Biochemist: The target is an NlpC/P60 domain-containing protein from Bacillus.

Target sequence: MNETDSSSSSSGVVDLATKLLGKPYVFGADGPNAFDCSGFISYVFKNNGYKIGRNSVAGYWGMVTKISDPQPGDLVFLQNTYKAGPSHLGIYVGNGEYIHAADETTGVIKSKINSSYTQKHFLGYARFSK

Starting minibinder sequence: QSEELKKLERQLMIVIDDIMENGSSEEKRKKYAPLLKEYQYYKANPDLYRGSKFFKSGNKTLMDLIEKLLAAQ

Predicted complex (target, then binder):
Amino acid sequence: MNETDSSSSSSGVVDLATKLLGKPYVFGADGPNAFDCSGFISYVFKNNGYKIGRNSVAGYWGMVTKISDPQPGDLVFLQNTYKAGPSHLGIYVGNGEYIHAADETTGVIKSKINSSYTQKHFLGYARFSK
Amino acid sequence: QSEELKKLERQLMIVIDDIMENGSSEEKRKKYAPLLKEYQYYKANPDLYRGSKFFKSGNKTLMDLIEKLLAAQ
Repeated sequence: MNETDSSSSSSGVVDLATKLLGKPYVFGADGPNAFDCSGFISYVFKNNGYKIGRNSVAGYWGMVTKISDPQPGDLVFLQNTYKAGPSHLGIYVGNGEYIHAADETTGVIKSKINSSYTQKHFLGYARFSK
Repeated sequence: QSEELKKLERQLMIVIDDIMENGSSEEKRKKYAPLLKEYQYYKANPDLYRGSKFFKSGNKTLMDLIEKLLAAQ
């Protein structure tokens, strides 16, 4: 069963991220019942065939391919949130939106790329290698 | 969860990021010593971390990193 290529994997990434909307944010959590921002990424991508470990946001930023034109399933990185430099990330789901474990108040939510918060902290789009 | 605990968890995220990226060392243990003492105090006192899933049942990988830093020579 080798027909599940990158397009199928990216569909699974978006599908799983969408199913996790509303899950709570908990510092240090990486699923299935609660997440912090990098734990959310670890969980979603591991469950879609990616061989990645738990890492910091800056650690992920150092290992991803930077891109300018995201497709659904690609990554959105933010900077200068709780610390200087790469500090937050989510999953681009198309239509100018991304899903992420935002904070303890909101949990896993969908946000707009064009929101003032996202634009203020925007770092770039990126892609894991499968 | 108290404001003090929220502040501690935010600071611990910075420490975890640093040791994930740059490794543990005696220098890092000394750099973060006051924060590590606060971590140990909370970890030993369950009444202080009510509402904190990290201290109750935190991610083993992340807690192991902090424990490795505490033991760094």

Structural biologist: All the structures and effects on binding discussed here are computed predictions, not measurements.

Biochemist: What does Glu9Arg do in the binder's first helix?

Structural biologist: Glu9 starts out against the target's Phe27. With arginine, predicted binding is improved. The binder shifts, rearranging several contacts, and Arg9 forms a salt bridge with target Glu104, which probably explains the gain. This design becomes the template, the basis for further substitutions.

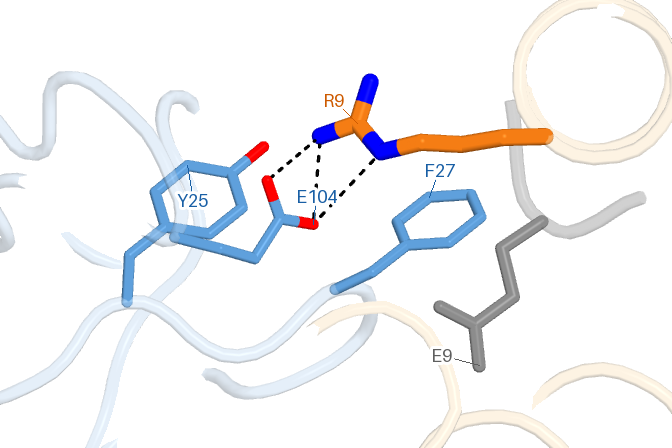
Glu9Arg near target Tyr25, Phe27 and Glu104, with the old side chain gray, the new one orange and target residues blue. These views use one predicted model apiece and draw its polar contacts as dashes; the text goes by what most predictions agree on, which may be fewer bonds.

Biochemist: And Thr61Ile, in helix 4?

Structural biologist: Thr61 rests on target Gly28 and Ala29. Predicted binding is essentially unchanged. Isoleucine touches only Gly28, and its extra hydrophobicity seems to add nothing, so the template keeps threonine.

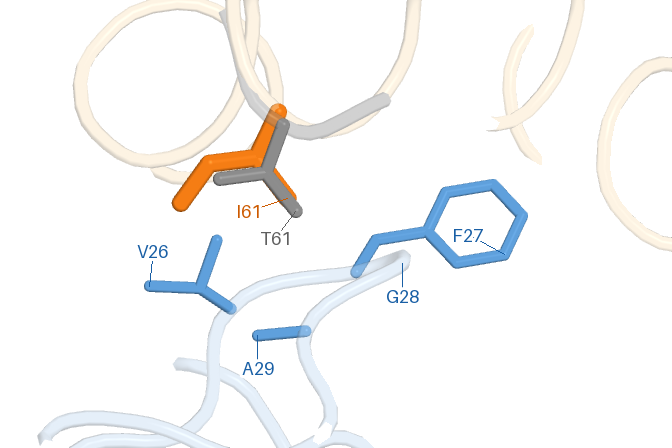
Thr61Ile beside target Val26, Phe27, Gly28 and Ala29.

Biochemist: How does Ile16His + Tyr39Phe fare?

Structural biologist: Ile16 lies against target Phe27, while Tyr39, in helix 2, has no lasting contact with the target. The modelled interface improves, and both substitutions are kept. His16 still meets Phe27, and binder Thr61 leaves Ala29 to touch Phe27 and hydrogen-bond to its backbone. That bond may help, but neither substitution can be credited alone.

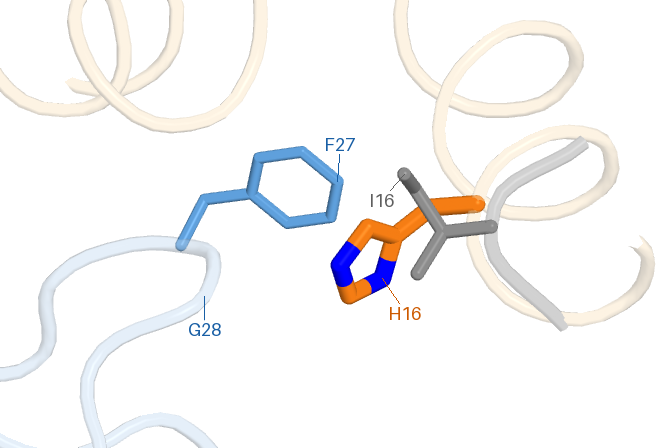
Ile16His with target Phe27 and Gly28.

Biochemist: What happens with Met13Glu?

Structural biologist: Met13 contacts two aromatic target residues, Phe27 and Tyr82. This design scores far below the template. No reliable binding arrangement emerges, plausibly because a charged group is costly to bury against those rings.

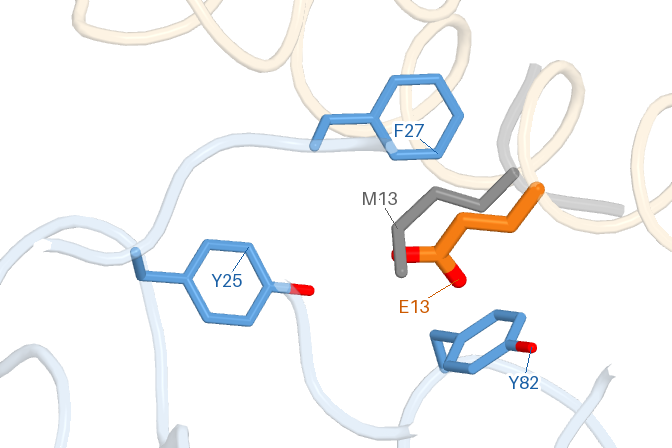
Met13Glu, overlaid on the template's pose, with target Tyr25, Phe27 and Tyr82.

Biochemist: What about Glu26Ala, in helix 2?

Structural biologist: The binder's Glu26 has no regular partner on the target. Alanine is predicted to boost binding and joins the template. It makes no persistent contact either, so the contacts leave this gain unexplained.

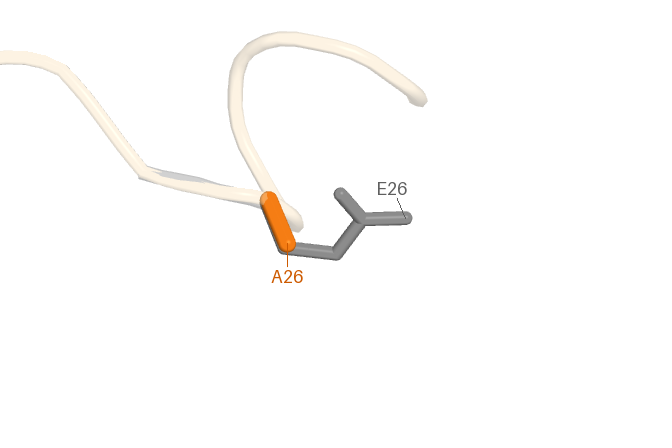
Glu26Ala, with no target residue near enough to draw.

Biochemist: Suppose the substitution is Thr61Asp.

Structural biologist: Thr61 now touches target Phe27 and Gly28 and bonds to the Phe27 backbone. Predicted binding is reduced. Aspartate disengages from the loop, binder Ile14 loses target Tyr82 and Lys83, and binder Ser57 loses target Val26. A carboxylate probably cannot stand in for the neutral hydroxyl, so threonine stays.

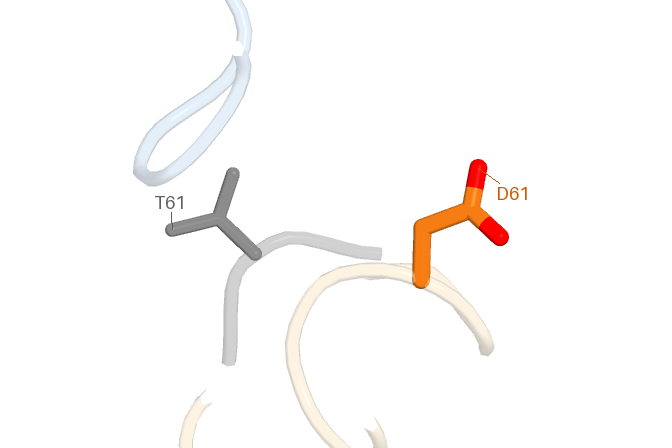
Thr61Asp, with the earlier binder overlaid on the new pose and no target residue within drawing range.

Biochemist: How does Met13Lys compare with the template?

Structural biologist: Met13 still sits against target Phe27 and Tyr82. Lysine is expected to reduce affinity sharply, and the binder cannot be placed with confidence. Since both charges fare badly, the position seems to need a nonpolar side chain.

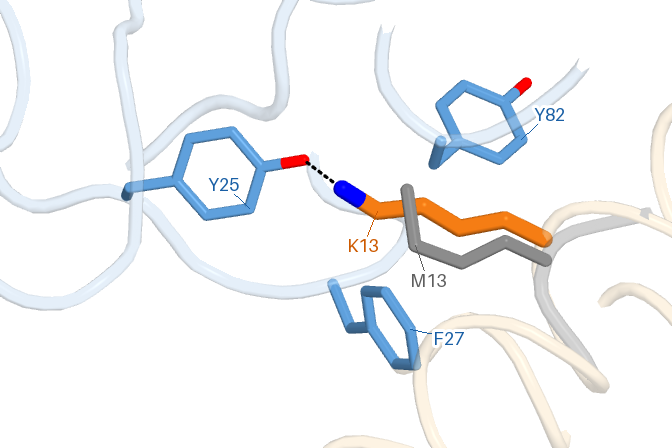
Met13Lys near target Tyr25, Phe27 and Tyr82.

Biochemist: And Arg9Asp?

Structural biologist: Arg9 pairs with target Glu104. The modelled interface deteriorates severely, leaving no dependable pose. Aspartate is short and negative, so it presumably forfeits the salt bridge and may repel Glu104.

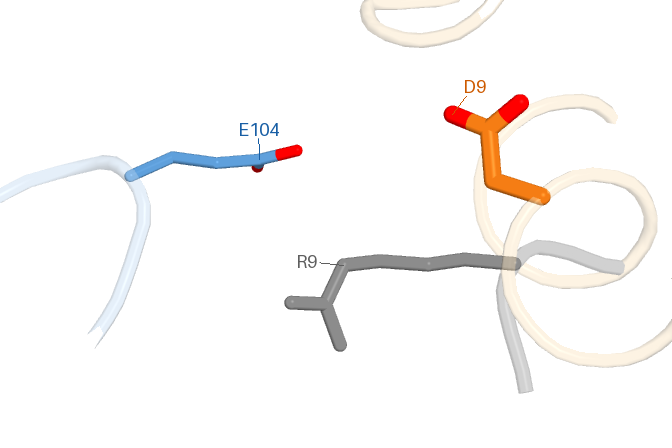
Arg9Asp with target Glu104.

Biochemist: What does Glu21Val do?

Structural biologist: Glu21, in helix 1, leans on target Ser56 and hydrogen-bonds to it. Predicted binding is greatly reduced, and the binder's placement becomes uncertain. Valine's side chain cannot hydrogen-bond, which suggests that this polar contact helps anchor the helix.

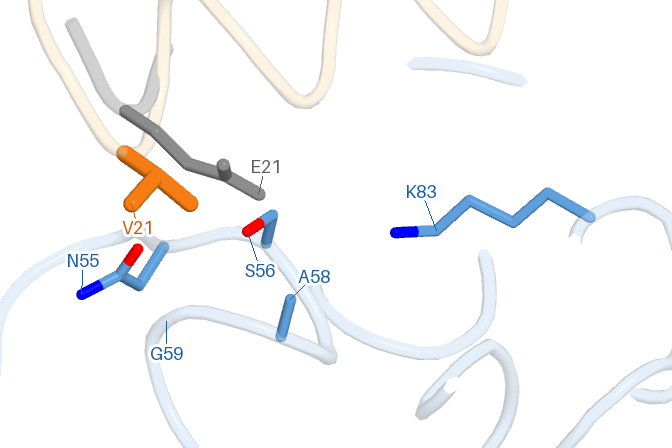
Glu21Val among target Asn55, Ser56, Ala58, Gly59 and Lys83.

Biochemist: What comes of Leu12Thr + His16Arg?

Structural biologist: Leu12 only grazes target Phe27, while His16 rests against it. The pair is expected to enhance affinity and is carried forward. Both new residues contact Phe27, and Arg16 makes a salt bridge with target Asp36, despite lying near the target's positive Arg54. Binder Lys53 gains a hydrogen bond to the Glu104 backbone, while binder Leu62 loses Phe27. The salt bridge is a plausible contributor, though the substitutions are not tested separately.

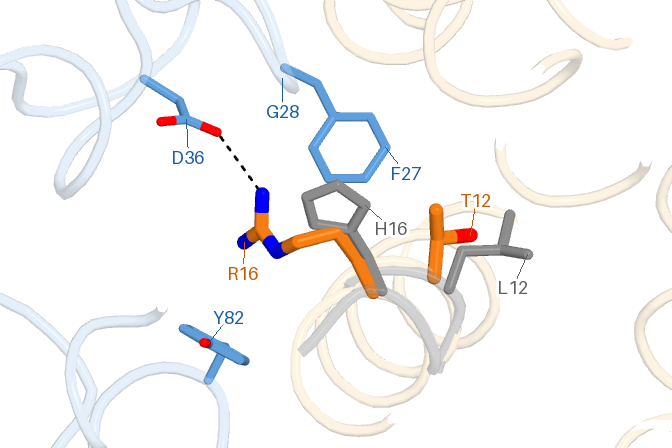
Leu12Thr + His16Arg with target Phe27, Gly28, Asp36 and Tyr82.

Biochemist: What about Asp64Glu, in helix 4?

Structural biologist: Asp64 makes no sustained contact with the target. The design scores above the template and replaces it. Glu64 keeps the charge and likewise finds no partner, so the contacts offer no reason for the difference.

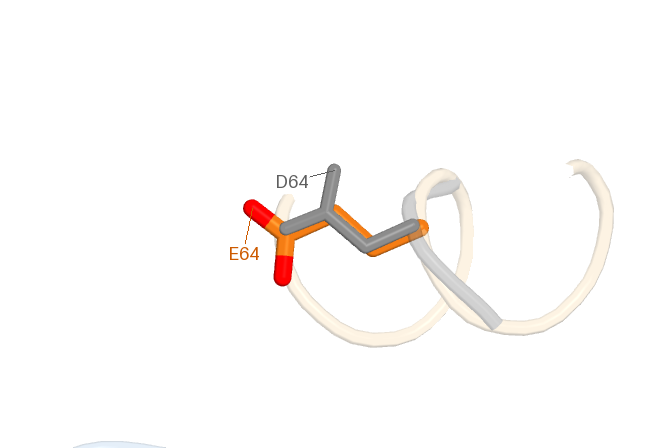
Asp64Glu, with no target residue close enough to show.

Biochemist: How does Ser57Phe + Thr61Trp turn out?

Structural biologist: Ser57 touches target Val26, and Thr61 holds its backbone bond to Phe27 beside Gly28. Together the substitutions are predicted to diminish binding, so neither is kept. Trp61 spreads over target Phe27, Gly28 and Ala29 without the hydrogen bond, and Phe57 finds no stable contact. The added bulk apparently fails to repay the lost interactions, though either change could be responsible.

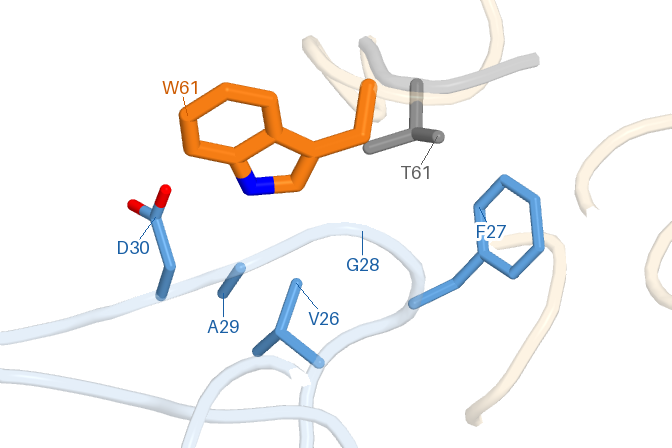
Thr61Trp along target Val26, Phe27, Gly28, Ala29 and Asp30.

Biochemist: And Arg16Leu + Glu21Met?

Structural biologist: Arg16 engages target Phe27 and Asp36, and Glu21 bonds to target Ser56. This design falls far below the template, with no trustworthy pose. Losing both polar interactions is a likely cause, but the earlier valine design suggests that replacing Glu21 might be enough.

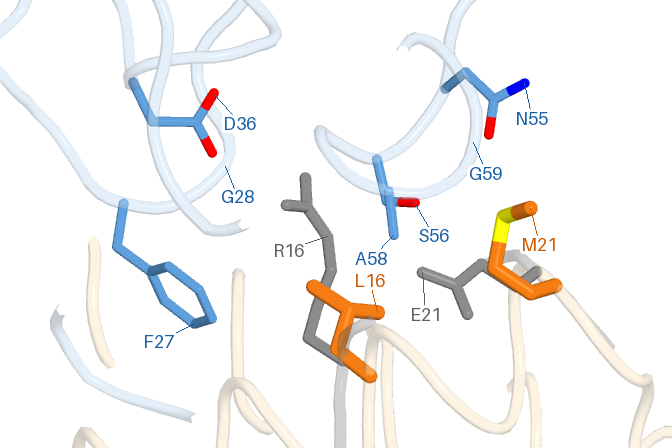
Arg16Leu + Glu21Met, overlaid on the template's pose, with target residues including Phe27, Asp36 and Ser56.

Biochemist: What is the effect of Met20Asn?

Structural biologist: Met20, in helix 1, lies across target Arg54, Asn55 and Ser56. The modelled interface deteriorates markedly. Asparagine reaches only Asn55, and a new hydrogen bond from binder Arg16 to target Tyr82 does not compensate. Methionine's long, flexible, nonpolar chain probably covers this loop better.

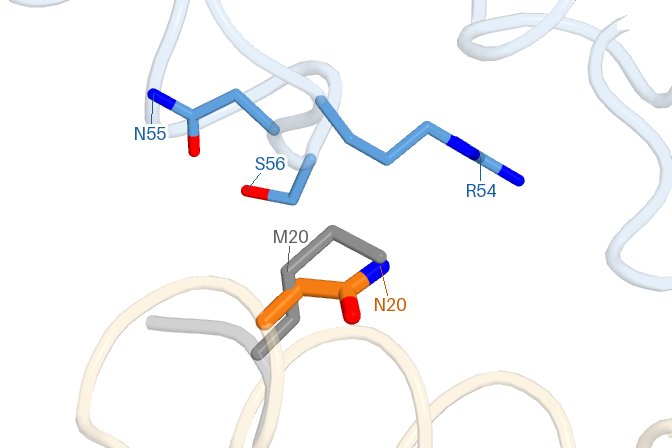
Met20Asn against target Arg54, Asn55 and Ser56.

Biochemist: What happens with Met13Lys + Val15Ala?

Structural biologist: In this template Met13 contacts target Tyr82, while Val15 has no consistent target contact. Predicted binding is greatly reduced, and no convincing complex emerges. Lysine alone does much the same in an earlier template, so it is the likelier cause, and the effect of Val15Ala remains unknown.

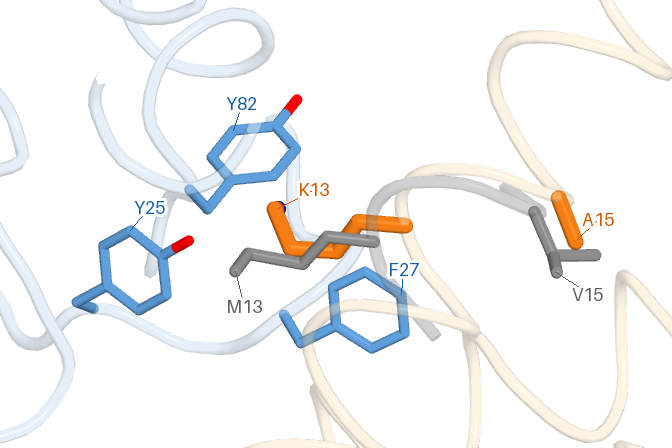
Met13Lys + Val15Ala, superimposed on the template's pose, with target Tyr25, Phe27 and Tyr82.

Biochemist: How about Arg9Pro?

Structural biologist: Arg9 supplies the salt bridge to target Glu104. Proline is predicted to diminish binding strongly. It loses hold of the target, the binder shifts, and Ile14 leaves target Tyr82 and Lys83. New hydrogen bonds, from binder Arg16 to Tyr82 and binder Asn22 to target Asn55, do not rescue it. Besides removing the charge, proline may distort helix 1.

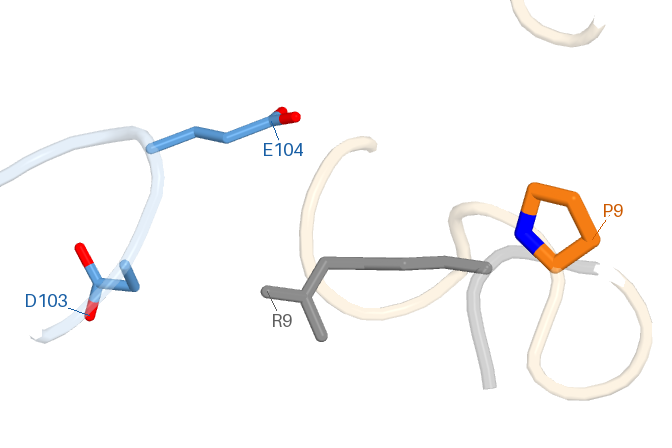
Arg9Pro near target Asp103 and Glu104.

Biochemist: What does Gly58Met + Thr61Lys do?

Structural biologist: Gly58 just brushes target Val26 and Phe27, while Thr61 sits on Phe27 and Gly28 with its backbone bond. The design scores far below the template. Both new side chains touch Phe27, and Lys61 keeps Gly28, but the hydrogen bond is gone. That loss, or crowding by two long side chains, may account for the drop.

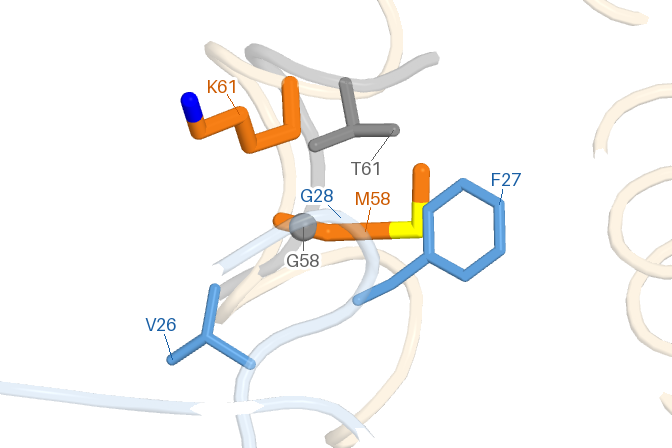
Gly58Met + Thr61Lys beside target Val26, Phe27 and Gly28.

Biochemist: And Thr61Leu?

Structural biologist: Thr61 has those same contacts with target Phe27 and Gly28. Leucine is expected to reduce affinity substantially. It merely skims Val26 and Phe27, and binder Met20 loses target Ser56. The missing hydroxyl probably matters. Isoleucine's neutral result fits this reading, because it comes from a template in which Thr61 has yet to form the hydrogen bond.

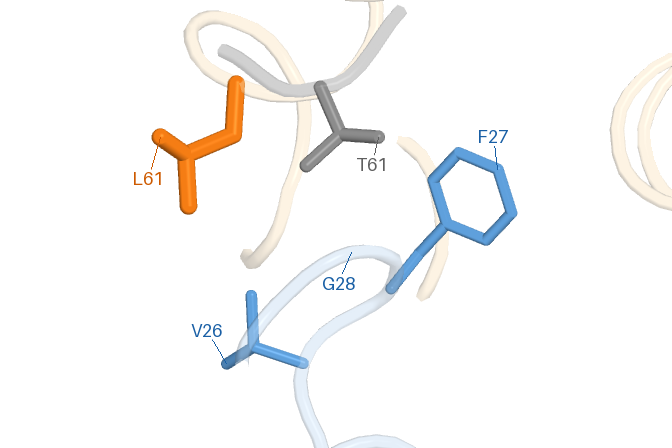
Thr61Leu with target Val26, Phe27 and Gly28.

Biochemist: How does Arg9Phe + Lys53Phe fare?

Structural biologist: Both original residues meet target Glu104, Arg9 through its salt bridge and Lys53 through packing. The modelled interface deteriorates greatly. Phe9 contacts target Phe27 instead, and Phe53 has no lasting partner. Helix 4 gains contacts along target Val26 to Gly28, but binder Thr12 and Arg16 lose Phe27, and Ile14 loses Tyr82. Removing positive charge near Glu104 is a likely cost, though the two effects cannot be separated.

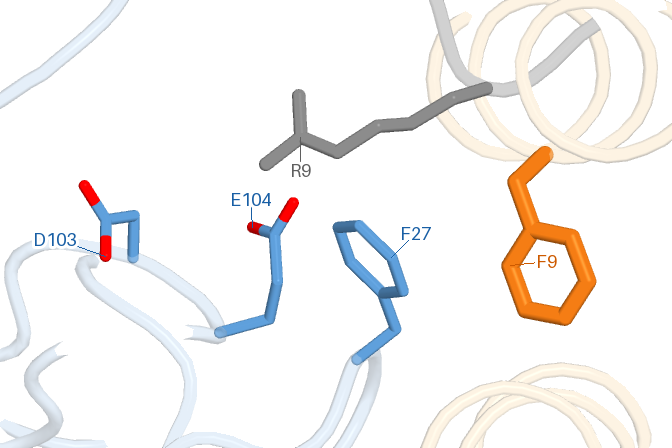
Arg9Phe with target Phe27, Asp103 and Glu104.

Biochemist: Which design is best overall?

Structural biologist: The one carrying Glu9Arg + Leu12Thr + Ile16Arg + Glu26Ala + Tyr39Phe + Asp64Glu. Its predicted binding is greatly improved over the starting design, and its interface is modelled with confidence.

Final sequence: QSEELKKLRRQTMIVRDDIMENGSSAEKRKKYAPLLKEFQYYKANPDLYRGSKFFKSGNKTLMELIEKLLAAQ

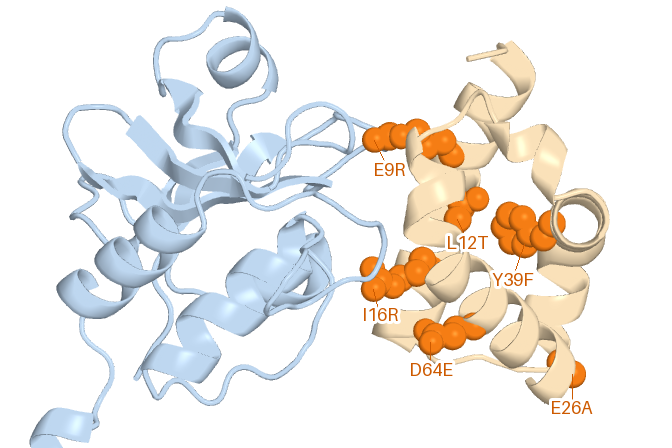
The whole final complex, with the target pale blue, the binder pale orange and side chains that differ from the start as orange spheres.

Biochemist: So what does this target want from a binder?

Structural biologist: The predictions favor a first helix that combines packing with well-placed polar groups. That means arginine at binder position 9 for target Glu104, glutamate at 21 for Ser56, and methionine's long nonpolar chain at 13 for Tyr82 and at 20 for the Arg54 to Ser56 loop. Arginine at 16, favored together with Thr12, reaches both Phe27 and Asp36 on the target. Binder Asp17 also bonds to target Tyr82 and Lys83, although no substitution tests it.

On helix 4, the predictions favor a small hydroxyl-bearing residue, threonine, at 61 to meet the target's Phe27 backbone. Away from the interface they favor Ala26 and Glu64 in the binder, for unclear reasons. They disfavor a charge at 13, an acid or proline at 9, a short polar residue at 20, nonpolar replacements at 21, and trading the hydrogen bond at 61 for bulk or charge.